Target: ribosomal RNA small subunit methyltransferase F.

Target sequence: MIPIKVLNKNEKEKFVKQLSEQFGIKEVEGNIARFGKERIILYSAEISEKEIQTLDRFARVEGVGVYFAKFDEKTNDIRLSIEGTQLLKGQITKNIFELDEKQAEEWMMGQDLNITTGKKGFFVIKFKEDFLGTGKISENKISNFIPKSRRLKYKESPAIL

Starting minibinder: MLTLSEIAEKIISGEIIDPGIMEKISKNPRARELSRELYEAIRAGDEERARKALFALLEELMK

All structures and binding effects described here are computed estimates, and none has been tested by experiment.

## Step 1: Thr3

The binder's Thr3, in its opening loop, makes no lasting target contact. Suppose threonine 3 were changed to arginine. Would binding suffer?

Prediction: No, it improves, and this variant becomes the incumbent, the best design so far. Arg3 also forms no lasting contact in this model, so the contacts leave the gain unexplained.

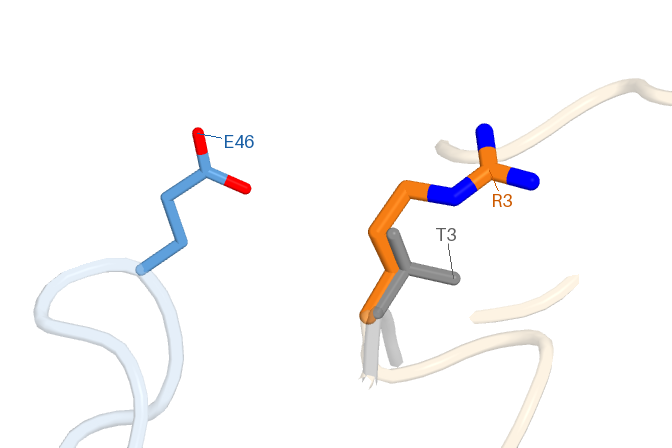
Threonine 3 to arginine, with the old side chain gray, the new one orange and target Glu46 blue. These views use one predicted model apiece and draw its polar contacts as dashes; only those that persist from model to model count as bonds in the text.

## Step 2: Glu59

The binder's Glu59, in helix 4, has no regular partner on the target. Would mutating glutamate 59 to aspartate make a stronger or a weaker candidate?

Prediction: Much weaker, it seems, so the incumbent stays. Asp59 has no partner either. Aspartate keeps the charge but suits helices less well, which may unsettle this one.

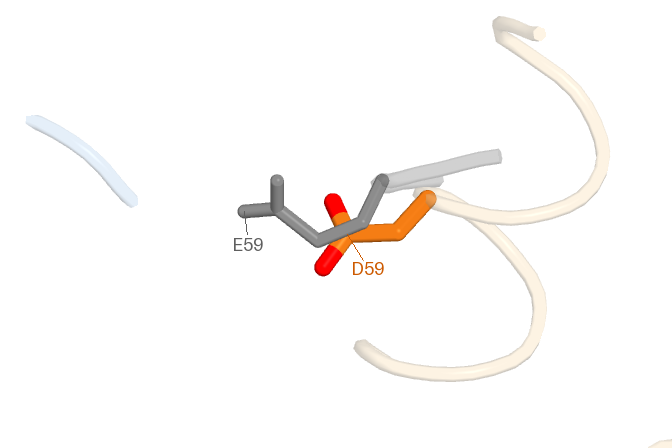
Glutamate 59 to aspartate, with no target residue near enough to draw.

## Step 3: Glu47

The binder's Glu47, also in helix 4, does not consistently touch the target. What is the call on glutamate 47 to lysine: keep, cut or indifferent?

Prediction: Cut; binding worsens sharply. The variant has no reliable placement on the target, and no lost contact accounts for the cost of reversing this charge.

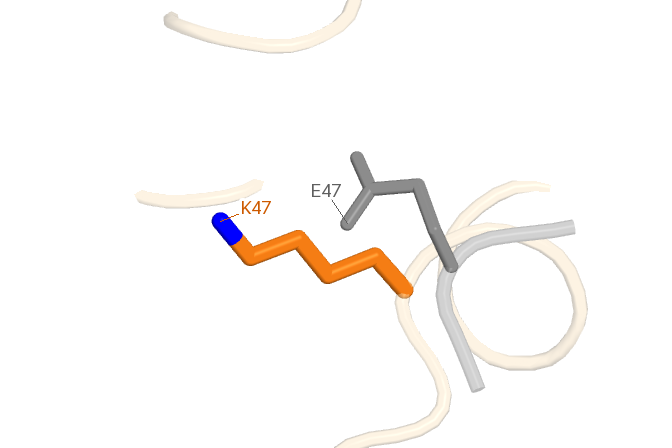
Glutamate 47 to lysine, overlaid on the earlier pose, with no target residue close enough to show.

## Step 4: Asp18 and Leu54

The binder's loop residue Asp18 hydrogen-bonds to target Phe58, backbone to backbone, while Leu54 in helix 4 grazes target Leu55. Could aspartate 18 to tyrosine, with leucine 54 to phenylalanine, give a tighter hold?

Prediction: No, a far looser hold, and the pair is dropped. The binding position becomes uncertain. Either new ring might crowd its surroundings, but this step cannot say which.

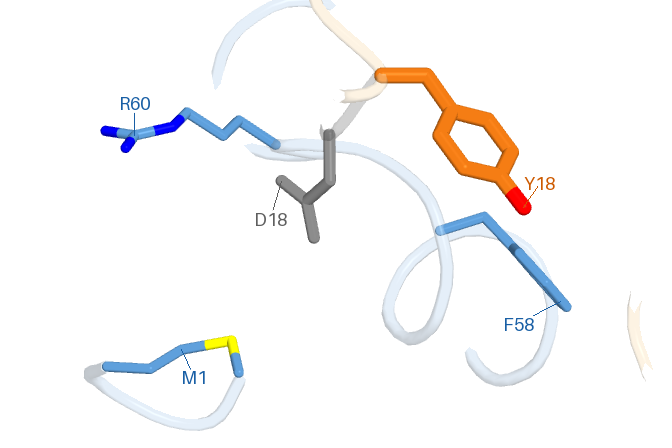
Aspartate 18 to tyrosine, beside target Met1, Phe58 and Arg60.

## Step 5: Ile7 and Leu61

The binder's Ile7 (helix 1) rests against target Val64, and its Leu61 (helix 4) against target Phe58. Is a variant with isoleucine 7 to methionine and leucine 61 to alanine predicted to bind more strongly?

Prediction: No, it appears to bind much more weakly and is discarded. No dependable pose emerges. Alanine may leave a gap beside Phe58, and flexible methionine may fit less snugly than isoleucine.

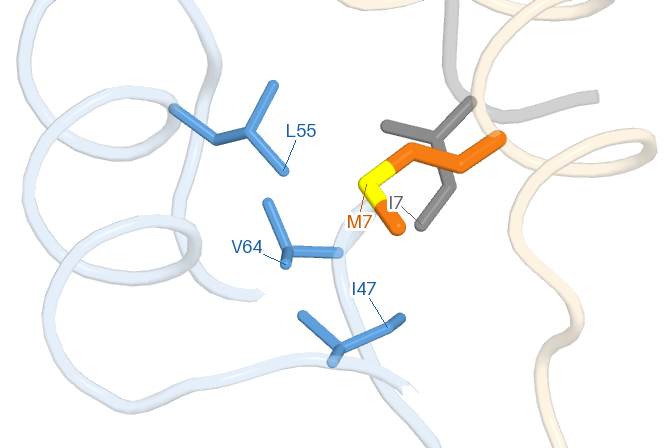
Isoleucine 7 to methionine, near target Ile47, Leu55 and Val64.

## Step 6: Ile16 and Arg51

The binder's loop residue Ile16 lies against target Ala59 and Val64 and shares a backbone hydrogen bond with target Arg60. Its Arg51, in helix 4, forms a salt bridge with target Glu51 and a hydrogen bond to target Glu46's backbone. Suppose isoleucine 16 to phenylalanine and arginine 51 to alanine were present. Would this be a poorer binder?

Prediction: Yes, a far poorer one, and the incumbent stands. The model cannot place it with confidence. Alanine can supply neither of arginine's polar interactions, and the ring at 16 may be too bulky.

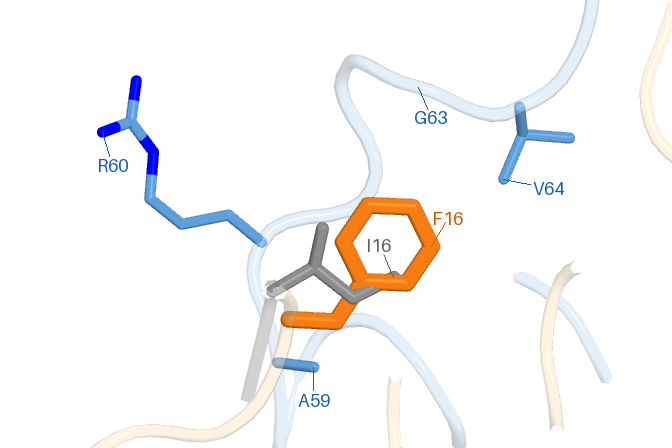
Isoleucine 16 to phenylalanine, near target Ala59, Arg60 and Val64.

## Step 7: Ile17

The binder's loop residue Ile17 only brushes target Phe58, Ala59 and Arg60. Would isoleucine 17 to glycine make a stronger or a weaker candidate?

Prediction: Far weaker, it seems, and it is set aside. No trustworthy pose remains. Glycine may loosen the loop whose neighboring residues hydrogen-bond to the target's backbone.

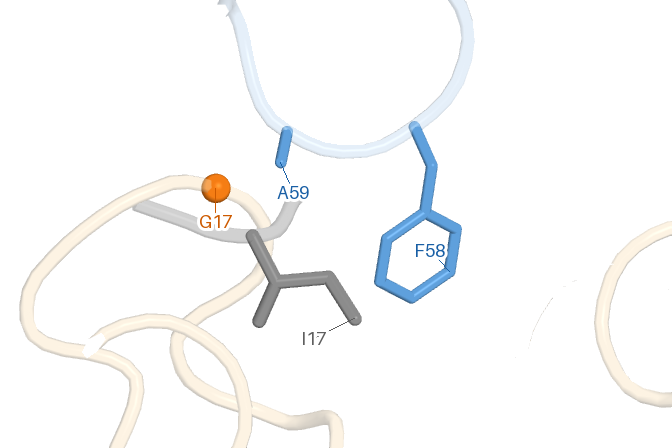
Isoleucine 17 to glycine, beside target Phe58 and Ala59.

## Step 8: Leu54

The binder's Leu54 has just a glancing contact with target Leu55. Keep, cut or indifferent on leucine 54 to methionine?

Prediction: Cut; binding falls steeply, and the placement is unreliable. So light a contact hardly explains this. Leucine's shape may support the binder's own core, which would also fit the loss with phenylalanine in step 4.

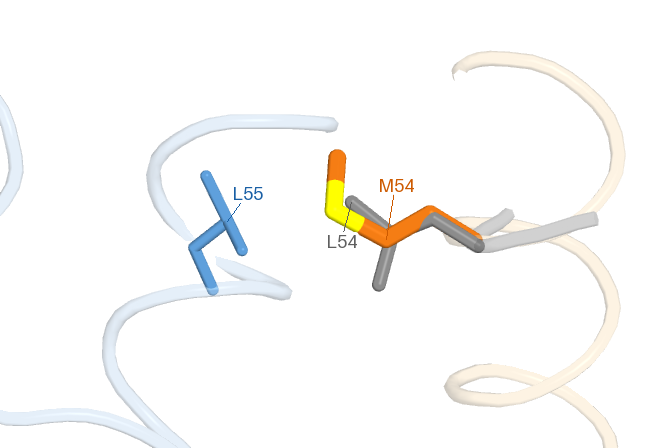
Leucine 54 to methionine, next to target Leu55.

## Step 9: Asp18 and Ser35

The binder's Asp18 meets target Phe58 through its backbone, and Ser35 in helix 3 has no lasting target contact. Could aspartate 18 to tyrosine, with serine 35 to arginine, tighten the hold?

Prediction: Yes, a tighter hold, and both mutations join Arg3 in the new incumbent. Tyr18 keeps the backbone bond, adds a hydrogen bond to target Ala59's backbone, and nestles against target Met1, Arg57, Phe58, Ala59 and Arg60. Arg35 finds no target partner. The broad aromatic side chain is a plausible source of the gain, though neither mutation is tested alone. Step 4's loss now looks more likely to stem from Phe54.

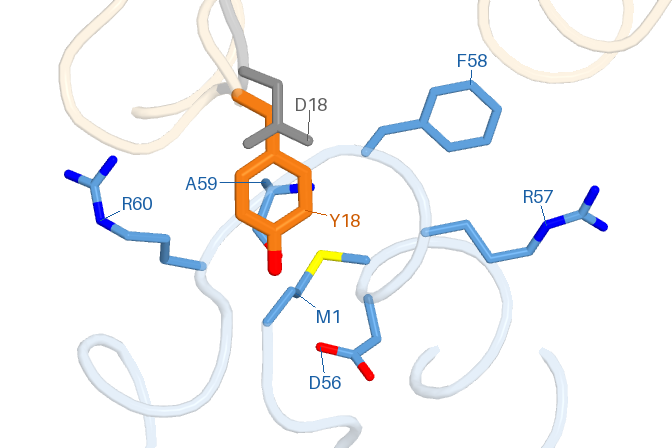
Aspartate 18 to tyrosine, among target Met1 and Asp56 through Arg60.

## Step 10: Ile17 and Lys24

The binder's Ile17 skims target Phe58 through Arg60, while Lys24 in helix 2 makes no consistent contact. Is a variant with isoleucine 17 to glycine and lysine 24 to arginine predicted to bind more strongly?

Prediction: No, it appears to bind far more weakly and is not kept. Gly17 still brushes target Phe58 and Ala59, and Arg24 grazes Phe58, but the binder's Tyr18 loses target Met1. As in step 7, a slacker loop is a likely cause.

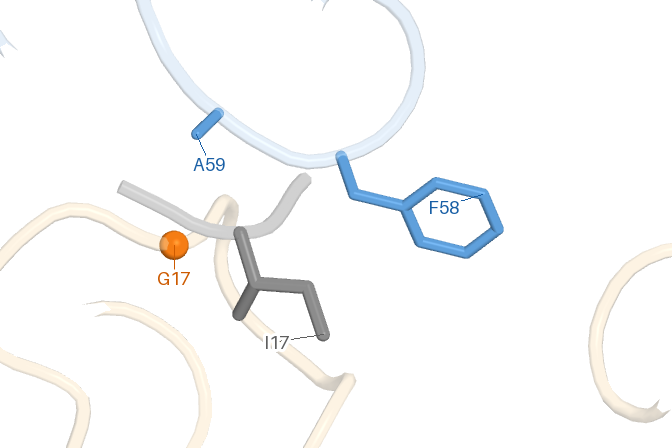
Isoleucine 17 to glycine, near target Phe58 and Ala59.

## Step 11: Leu4 and Arg51

The binder's Leu4, in helix 1, leans on target Ile47, and its Arg51 engages target Glu46 and Glu51. Suppose leucine 4 to alanine and arginine 51 to methionine were present. Would binding be poorer?

Prediction: Yes, much poorer, so the incumbent remains. The pose is uncertain. Alanine offers less nonpolar surface and methionine cannot form a salt bridge; either could be responsible.

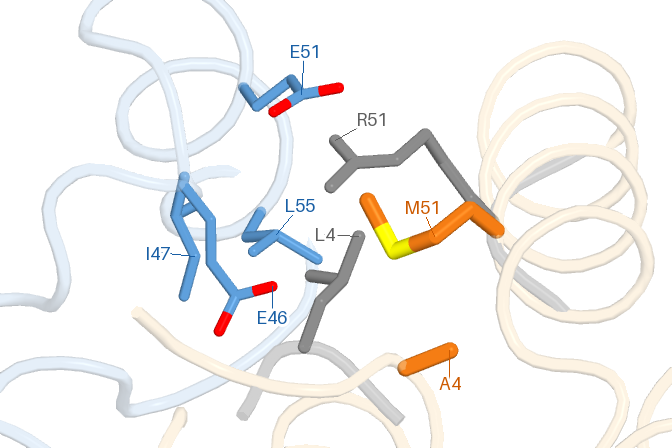
Leucine 4 to alanine and arginine 51 to methionine, overlaid on the earlier pose near target Glu46, Ile47, Glu51 and Leu55.

## Step 12: Arg3

In the current incumbent, the binder's Arg3 forms a salt bridge with target Glu46. Would arginine 3 to threonine make a stronger or a weaker candidate?

Prediction: Weaker, it seems, so Arg3 stays. Short, neutral Thr3 makes no lasting contact. Attraction to Glu46 probably favors arginine, although step 1 showed a benefit without a steady bridge.

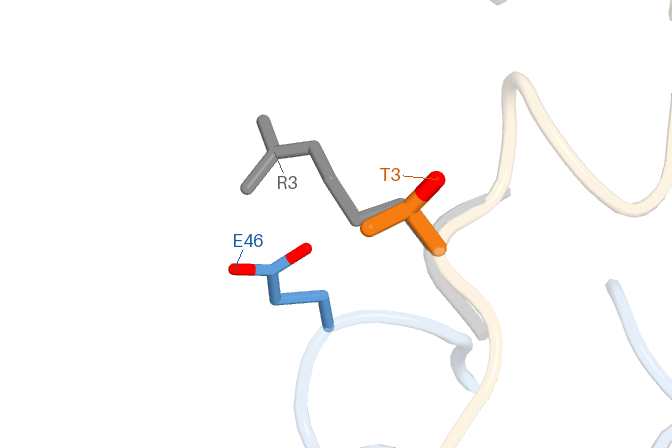
Arginine 3 to threonine, near target Glu46.

## Step 13: Ile7 and Ile17

The binder's Ile7 sits against target Val64, and Ile17 lightly touches target Phe58 through Arg60. What is the call on isoleucine 7 to leucine with isoleucine 17 to lysine?

Prediction: Cut; binding worsens greatly, with no convincing placement. Both positions lose isoleucine's branching near the backbone, which may shape the packing at 7 and brace the loop at 17.

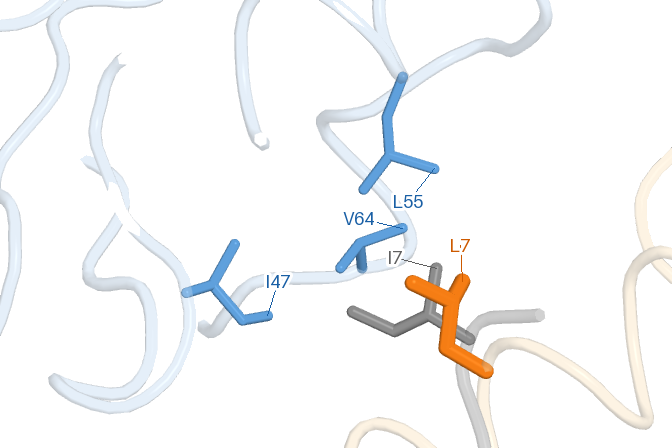
Isoleucine 7 to leucine, near target Ile47, Leu55 and Val64.

## Step 14: Lys10 and Phe55

The binder's Lys10 (helix 1) lies along target Val64, and its Phe55 (helix 4) covers target Glu51, Thr54 and Leu55. Could lysine 10 to leucine, with phenylalanine 55 to isoleucine, give a tighter hold?

Prediction: No, a much looser hold, and both are rejected. The binder moves: Leu10 now meets target Ile47, Ile55 has no steady partner, and the binder's Met1 leaves target Leu42, Tyr43 and Ser44. Losing the ring may remove an anchor, though Leu10 could also drive the shift.

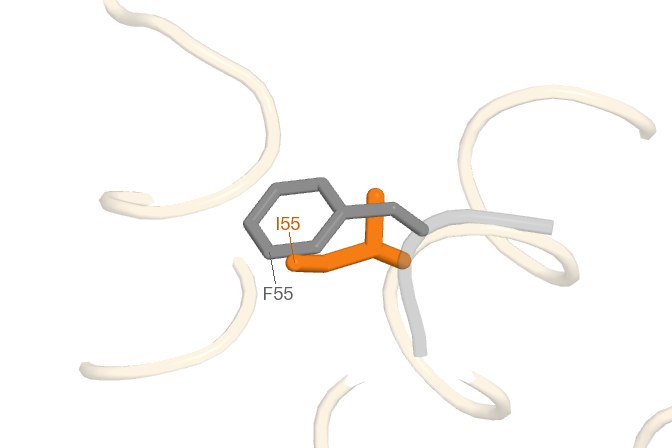
Phenylalanine 55 to isoleucine, with the old binder overlaid on the new pose and no target residue near enough to draw.

## Step 15: Arg51 and Leu54

The binder's Arg51 bonds to target Glu46 and Glu51, and Leu54 grazes target Leu55. Is a variant with arginine 51 to histidine and leucine 54 to methionine predicted to bind more strongly?

Prediction: No, it appears to bind much more weakly and is dropped. Its pose is unresolved. Histidine is shorter and mostly uncharged, but Met54 was already costly alone, so histidine's share is unknown.

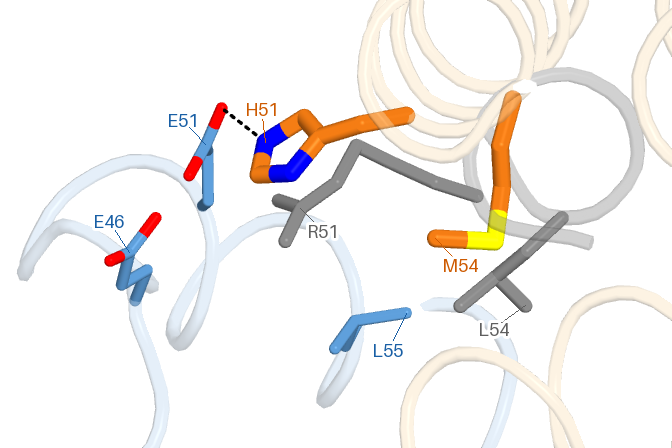
Arginine 51 to histidine and leucine 54 to methionine, near target Glu46, Glu51 and Leu55.

## Step 16: Met1 and Arg51

The binder's Met1, in the opening loop, tucks against target Leu42, Tyr43, Ser44 and Val66, while Arg51 pairs with target Glu51. Suppose methionine 1 to phenylalanine and arginine 51 to serine were present. Would this be a poorer binder?

Prediction: Yes, far poorer, and the incumbent holds. No clear pose is found. A rigid ring may not fit where methionine bends, and serine lacks arginine's reach and charge.

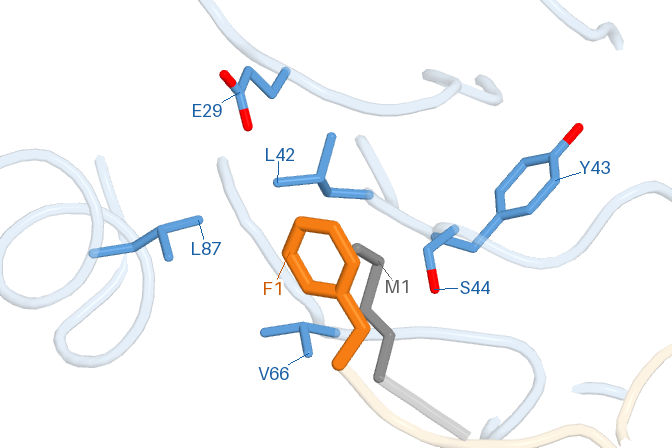
Methionine 1 to phenylalanine, near target Leu42, Tyr43, Ser44 and Val66.

## Step 17: Met1 and Tyr18

The binder's Met1 contacts target Leu42 through Ser44 and Val66, and its Tyr18 spans target Met1 and Arg57 through Arg60. Would methionine 1 to histidine, with tyrosine 18 to leucine, make a stronger or a weaker candidate?

Prediction: Much weaker, it seems, and neither is retained. The placement is again doubtful. Polar histidine may suit its largely nonpolar site poorly, and leucine lacks tyrosine's broad face and hydroxyl.

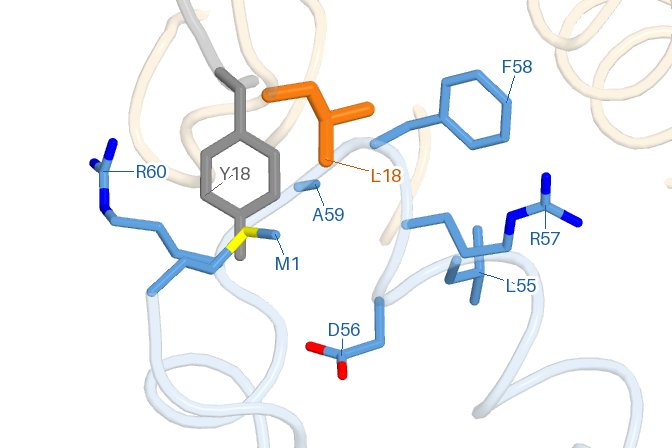
Tyrosine 18 to leucine, overlaid on the earlier pose near target Met1 and Arg57 through Arg60.

## What the predictions favor

The best design comes from step 9 and carries threonine 3 to arginine, aspartate 18 to tyrosine and serine 35 to arginine. It is predicted to bind far better than the start, with a confidently modeled interface.

Final sequence: MLRLSEIAEKIISGEIIYPGIMEKISKNPRARELRRELYEAIRAGDEERARKALFALLEELMK

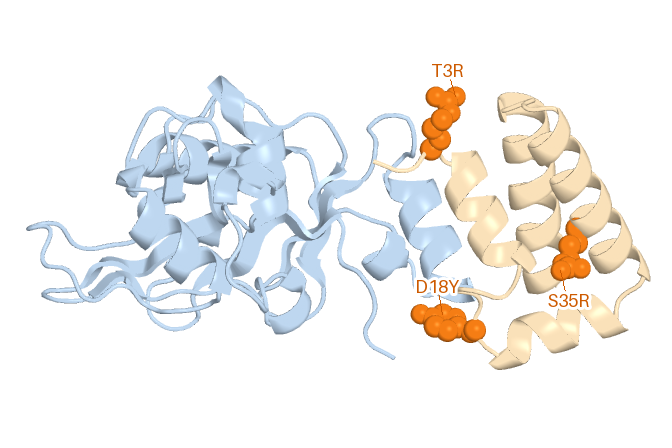
The final complex, with the target pale blue, the binder pale orange and the mutated side chains as orange spheres.

The predictions favor nonpolar packing around the target's helical residues. The binder's Tyr18, Ile21, Leu58, Leu61 and Met62 surround target Phe58, and its aromatic Phe55 covers target Thr54 and Leu55. Binder Leu2, Ile7, Lys10 and Ile16 gather at target Val64, Leu4 meets target Ile47, and flexible Met1 fits beside target Leu42 and Val66. The binder's loop at 15 to 18 adds hydrogen bonds to target Phe58 through Arg60.

Near target Glu46 and Glu51, the models favor long, positive side chains at binder positions 3 and 51. Arg3 is tested alone, whereas Arg51, like most contact residues mutated here, is only replaced alongside another mutation. Positive charge is no general remedy: the binder's Glu47 ends up near the like charge of target Glu46, yet lysine there fares badly in the earlier design.

The predictions argue against shrinking the packing residues or removing either arginine. They also disfavor glycine at binder position 17, methionine at 54 and aspartate at 59, where residues with little or no target contact may hold the binder in shape.